User: The target is 7,8-dihydroneopterin aldolase from Bacillota.

Target sequence: MDRIMGRGLRFYGCHGVLEEEQIKPQPFEVDFDLYLDLSGAGQSDDLQQTVNYDEVFQAVQQVVENEHYQLLEALAERLARVLLTKFAIEAVELTVYKPQAPVAGDFKYFAVKIRRFRQDISCPE

Starting minibinder: NNNLSPGERERERVREEARRLAIKVMILDLKNGFPGESEELYEAYKAARNAEEVIEATLEMIERFLKYSESPEARERALEVRGELRALQ

Predicted structure:
Amino acid sequence: MDRIMGRGLRFYGCHGVLEEEQIKPQPFEVDFDLYLDLSGAGQSDDLQQTVNYDEVFQAVQQVVENEHYQLLEALAERLARVLLTKFAIEAVELTVYKPQAPVAGDFKYFAVKIRRFRQDISCPE
Amino acid sequence: NNNLSPGERERERVREEARRLAIKVMILDLKNGFPGESEELYEAYKAARNAEEVIEATLEMIERFLKYSESPEARERALEVRGELRALQ
């Protein structure tokens, strides 16, 4: 299935289980894949037949910068719900990176990767 | 918390809103290249005994930000947060 890809979206946010992490902003990075049929937009050259990735960027930014979760899994789940609700896509795959995770040792990052389908949000609550 | 009185619930709501606004200012500062200022606000937040102290520290940081920032977009965001903070006072 065709997809729109975003890679290396960087933001500051407050997510983590430590009290300090809920108050002191730290960097997070997001990759996304939006799954939808791109043939209509590709044949017509019509912006209204695709998803505007500037709007996707802003939607991700609003969640990461303004909401607060303890778990990367919860942040990723929320991002998936927002994107599936706001945009006409069949599925989304997200990776959320936490390069400054409070873990002793040498690493580049810890991350979670999830995939969610439109039907996954059809029964909220 | 279900055991809080109405006055305690209102103070908790104001505290939560003040926290959210302080975080917005810290992020705004980090995005605009003044990392030492964000750390100072975090320390003031940690030391604060109530929402009013958080609001005052955040407003002071906003005034410093507005004094030195040349970005029209960043200034607009700072003014919006300033208005929200003043509404809590």

Model: The structures and binding effects described here are plausible, but they are computed, not measured.

User: The first round makes R19K and L79K. Binder Arg19, in helix 1, hydrogen-bonds to the backbone of target Gln22, while Leu79, in helix 4, has no lasting target contact. What happens?

Model: The pair is predicted to be harmless, and the starting design remains the current lead. Lys19 only grazes target Gln22 and Ile23, so the hydrogen bond seems dispensable.

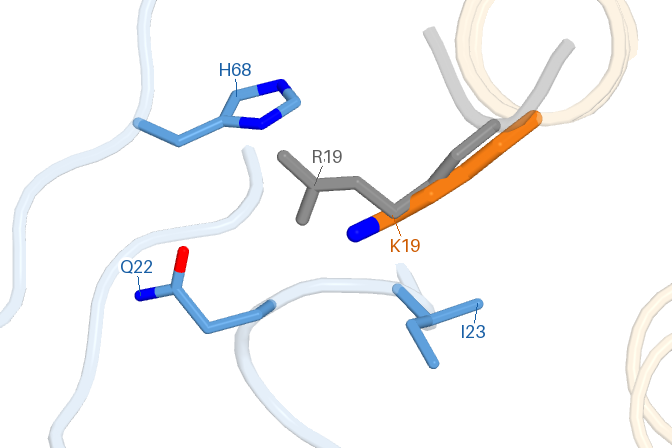
R19K beside target Gln22, Ile23 and His68, with the old side chain gray, the new one orange and target residues blue. The close-ups each come from a single predicted structure, whose polar contacts are dashed; the discussion ignores those that don't recur across predictions.

User: What about R20A and L30N in helix 1? Binder Arg20 is off the interface, and Leu30 rests against target Tyr12 and Pro25.

Model: Predicted binding is weaker. Asn30 keeps Tyr12 but loses Pro25, probably because a polar amide suits these rings less well than leucine does.

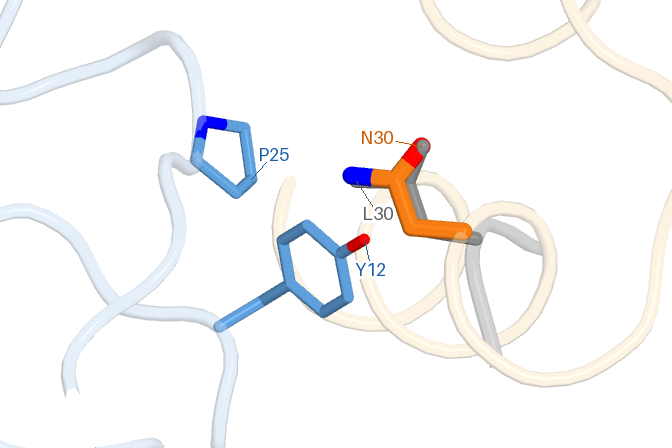
L30N with target Tyr12 and Pro25.

User: And I27E with Y45A? Binder Ile27, in helix 1, touches target Tyr12, Pro25 and Glu65, while Tyr45, in helix 2, meets target Ile23.

Model: This is predicted to be very damaging. No reliable bound arrangement emerges. Glu27 may repel Glu65, and alanine would cover less of target Ile23, but the effects cannot be separated.

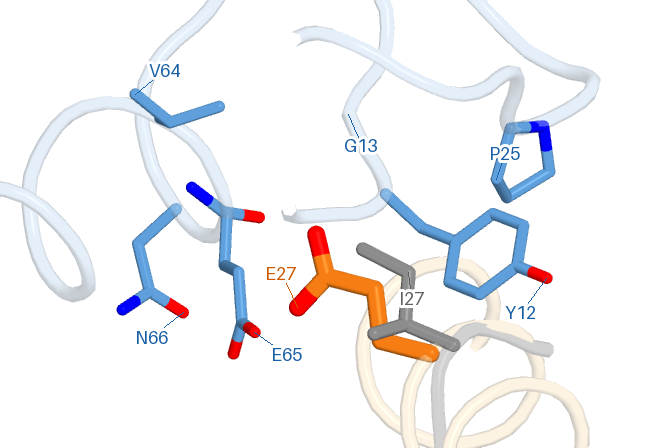
I27E overlaid on the earlier pose, near target Tyr12, Pro25 and Glu65.

User: Next come E60K and Y68E in binder helix 3, where neither original residue steadily touches the target.

Model: The variant is predicted to bind better and becomes the current lead, so both edits carry forward. Neither new residue engages the target, leaving the gain unexplained by contacts.

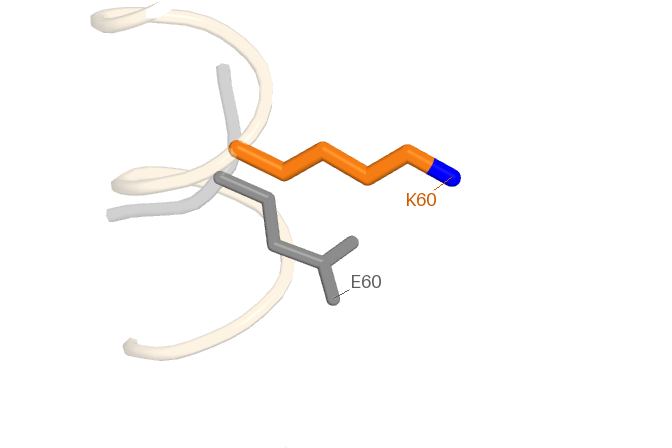
E60K, with no target residue close enough to draw.

User: How do I23F and Y42E fare? Binder Ile23, in helix 1, sits against target Cys14 and Ile23. Binder Tyr42, in helix 2, lies across target Glu20, Ile23 and Lys24.

Model: Predicted binding is far weaker than for the current lead, and the binder's placement is uncertain. Phenylalanine may crowd its site, while Glu42 trades a broad ring for a negative charge near target Glu20.

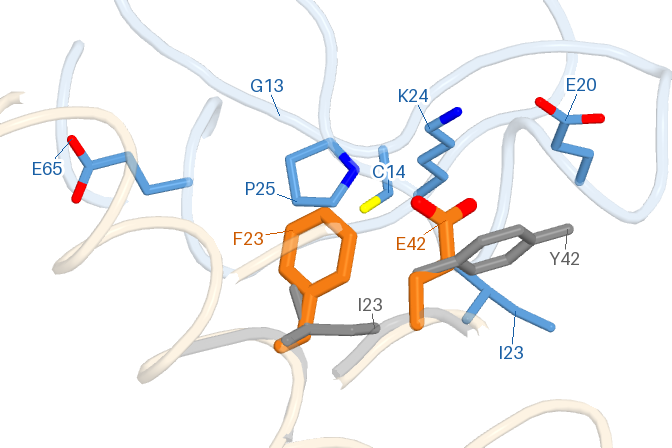
I23F and Y42E overlaid on the earlier pose, near target Cys14, Glu20, Ile23 and Lys24.

User: What of L30V and Y42L? Binder Leu30 touches target Tyr12 and Pro25, and Tyr42 spans target Glu20, Ile23 and Lys24.

Model: Together they are predicted to be harmful. Val30 loses Pro25 and Leu42 loses Glu20, suggesting that both need more reach. Binder Lys46 gains a salt bridge to Glu20 and contact with target Ile23, apparently without making up the loss.

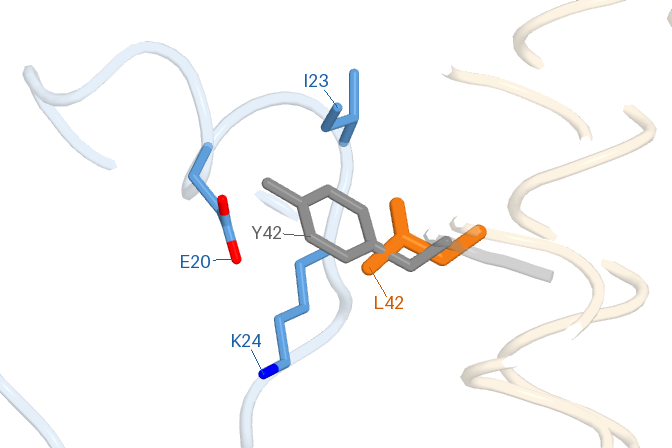
Y42L with target Glu20, Ile23 and Lys24.

User: Now L30P and Y45L, replacing the binder leucine on target Tyr12 and Pro25 and a tyrosine on target Ile23?

Model: This design is predicted to bind far worse, with no dependable pose. Proline lacks the backbone hydrogen a helix needs and may distort helix 1, though losing the Tyr45 ring could also matter.

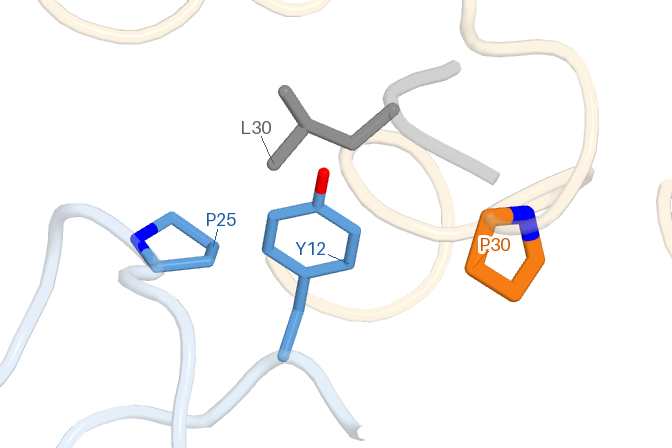
L30P overlaid on the earlier pose, beside target Tyr12 and Pro25.

User: Another round pairs I23Q with L30V. Binder Ile23 contacts target Cys14 and Ile23, and Leu30 contacts target Tyr12 and Pro25.

Model: Predicted binding is weaker. Binder Gln23 touches target Ile23 and His68, and hydrogen-bonds to His68 and the Gln22 backbone. However, the Cys14 contact goes, binder Arg19 loses its bond to Gln22, and Val30 again misses Pro25. The new polar contacts seem not to repay these losses.

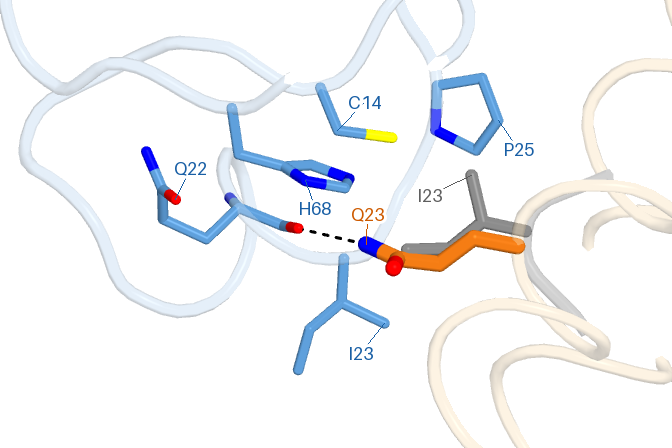
I23Q with target Cys14, Gln22, Ile23 and His68.

User: What about I27R and L30F? Both original binder residues lean on target Tyr12 and Pro25, and Ile27 also reaches target Glu65.

Model: They are predicted to be very harmful. The binder shifts, with Arg27 hydrogen-bonding to target Gln22 and His68, and Phe30 lying on target Ile23, Lys24 and Pro25. Other contacts form, including a salt bridge from binder Arg19 to target Glu19, but binder Ile23 leaves Cys14 and binder Met26 leaves Pro25. The larger side chains probably do not fit the original arrangement.

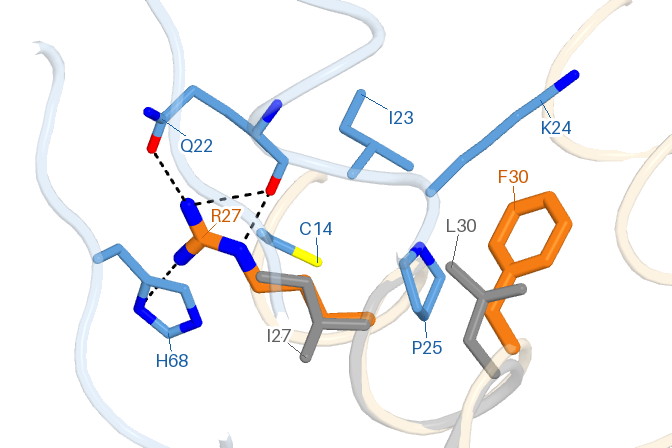
I27R and L30F near target Gln22, Ile23, Pro25 and His68, with the earlier binder overlaid on the variant's pose.

User: And I23Y with Y42W? Binder Ile23 meets target Cys14 and Ile23, while Tyr42 covers target Glu20, Ile23 and Lys24.

Model: The variant is predicted to bind much worse and cannot be placed with confidence. Both edits add bulk, so crowding around target Ile23 is a possible cause.

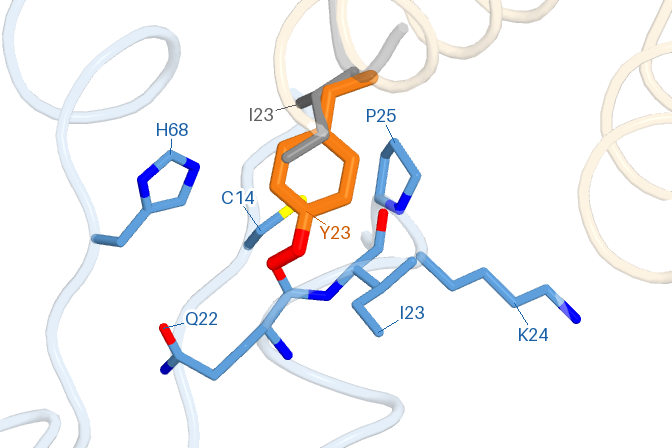
I23Y with target Cys14, Ile23, Pro25 and His68.

User: How about N1H and M26S? Binder Asn1 is in a loop off the interface, and Met26, in helix 1, touches target Pro25.

Model: The pair is predicted to be damaging. His1 makes no steady contact and Ser26 still touches Pro25, but a small polar serine probably buries that ring less well than methionine.

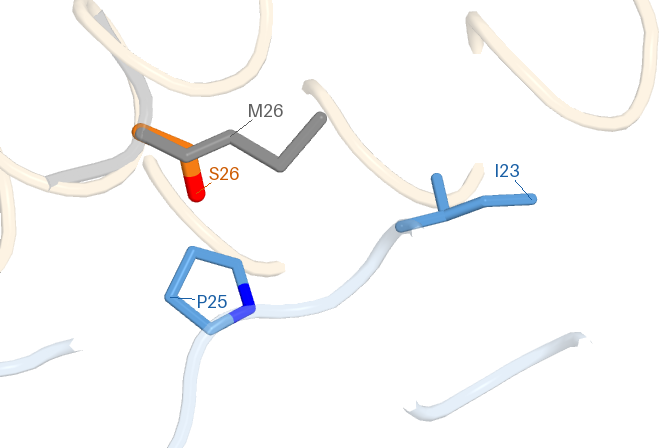
M26S with target Ile23 and Pro25.

User: Next are I27F and L30F. The original binder residues share target Tyr12 and Pro25, with Ile27 also against target Glu65.

Model: Predicted binding is much weaker, and no convincing complex results. Hydrophobicity alone seems insufficient, as two rigid rings may not fit where the aliphatic side chains do.

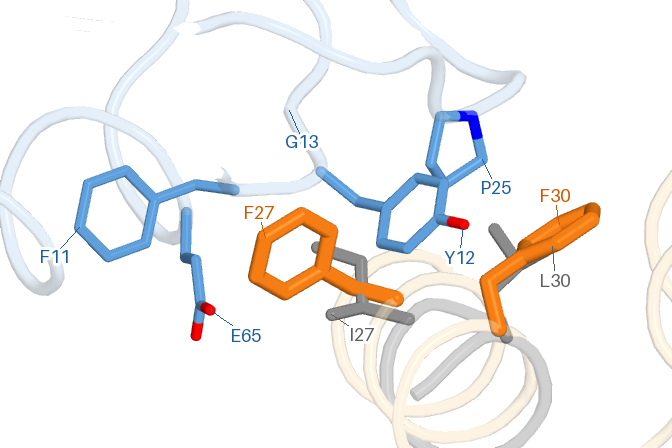
I27F and L30F overlaid on the earlier pose, near target Tyr12, Pro25 and Glu65.

User: What if I23Y accompanies L30F? Binder Ile23 rests on target Cys14 and Ile23, and Leu30 on target Tyr12 and Pro25.

Model: That is predicted to be highly damaging, leaving the pose unresolved. Aromatic bulk may hold helix 1 away from the target, although neither edit is tested alone.

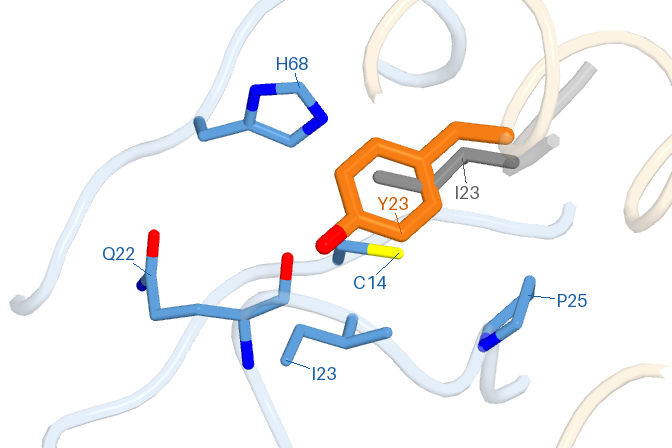
I23Y overlaid on the earlier pose, near target Cys14, Ile23 and His68.

User: And I23P with E39Q? Binder Ile23 touches target Cys14 and Ile23, while Glu39, in helix 2, forms a salt bridge with target Lys24.

Model: The design is predicted to bind far worse, with no trustworthy placement. Proline may disrupt helix 1, and neutral glutamine cannot keep the salt bridge. Either could contribute.

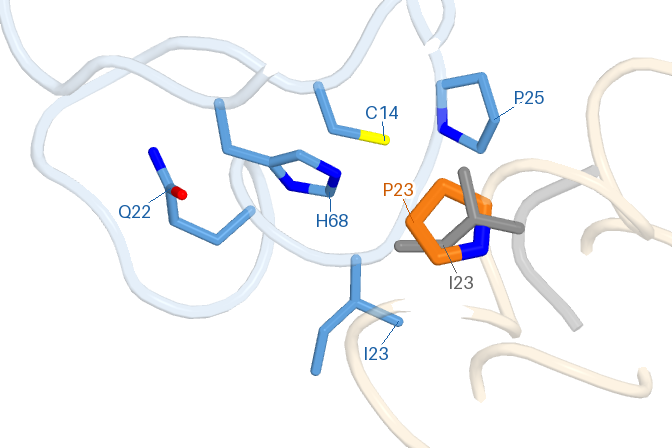
I23P with target Cys14, Gln22, Ile23 and His68.

User: What do M26V and I27V do? Binder Met26 meets target Pro25, and Ile27 meets target Tyr12, Pro25 and Glu65.

Model: They are predicted to be very harmful. The binder docks differently, with Val26 on Tyr12 and Pro25, and Val27 just brushing Glu65. The shorter side chains probably fill the original interface too loosely.

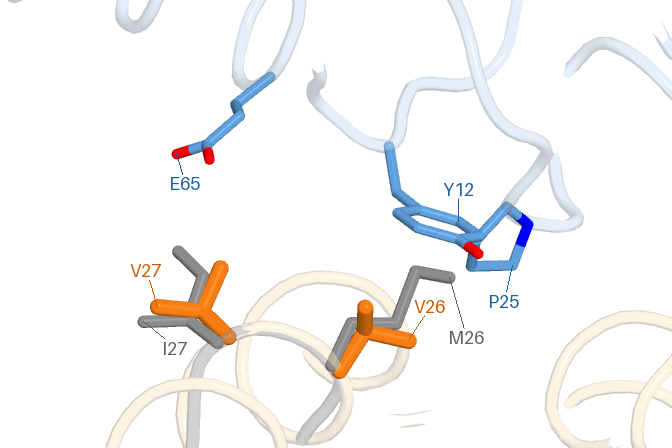
M26V and I27V near target Tyr12, Pro25 and Glu65, with the earlier binder overlaid on the variant's pose.

User: Consider E37D in binder helix 2 and A51S in helix 3. Neither original residue holds a contact with the target.

Model: These edits are predicted to be advantageous and join E60K and Y68E in the current lead. Asp37 and Ser51 also lack steady target contacts, so the interface offers no explanation.

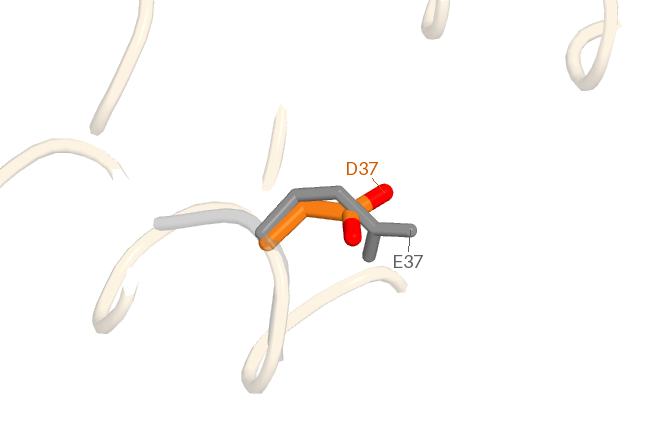
E37D, with no target residue near enough to show.

User: And R49K in a binder loop, with R75K in helix 4? Neither arginine consistently touches the target.

Model: Both together are predicted to be tolerated, with about the same result, so the current lead stands. The lysines keep the positive charge and stay off the interface, which likely explains why.

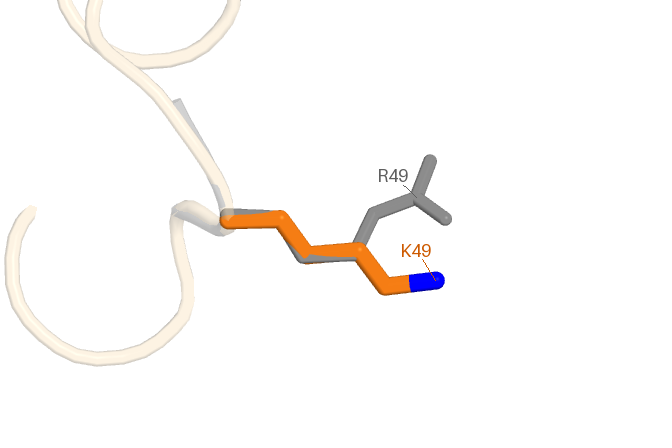
R49K, with no target residue close enough to draw.

User: Which design is best overall?

Model: The one carrying E37D, A51S, E60K and Y68E. It is predicted to bind far better than the start, and its interface is modelled with confidence.

Final sequence: NNNLSPGERERERVREEARRLAIKVMILDLKNGFPGDSEELYEAYKAARNSEEVIEATLKMIERFLKESESPEARERALEVRGELRALQ

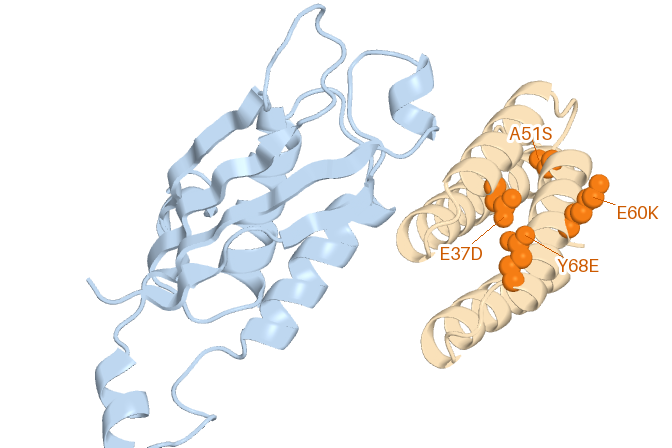
The whole final complex, with the target pale blue, the binder pale orange and side chains that differ from the start as orange spheres.

User: What does this target want from a binder?

Model: The predictions favor medium-sized nonpolar side chains along binder helix 1: Ile23 against target Cys14 and Ile23, Met26 against target Pro25, and Ile27 and Leu30 against target Tyr12 and Pro25. On helix 2, they favor keeping Tyr42 across target Glu20, Ile23 and Lys24, and Tyr45 on target Ile23.

Around this core, the best model retains salt bridges from binder Lys31 to target Glu65 and from binder Glu39 to target Lys24, while binder position 19 accepts arginine or lysine. The predicted gains all come from positions without steady target contacts.

Because the edits come in pairs, individual preferences remain inferences. Still, the predictions favor preserving the core and avoiding aromatic bulk at binder positions 23, 27 and 30, proline in helix 1, and shorter, polar or charged replacements for the residues that pack against the target.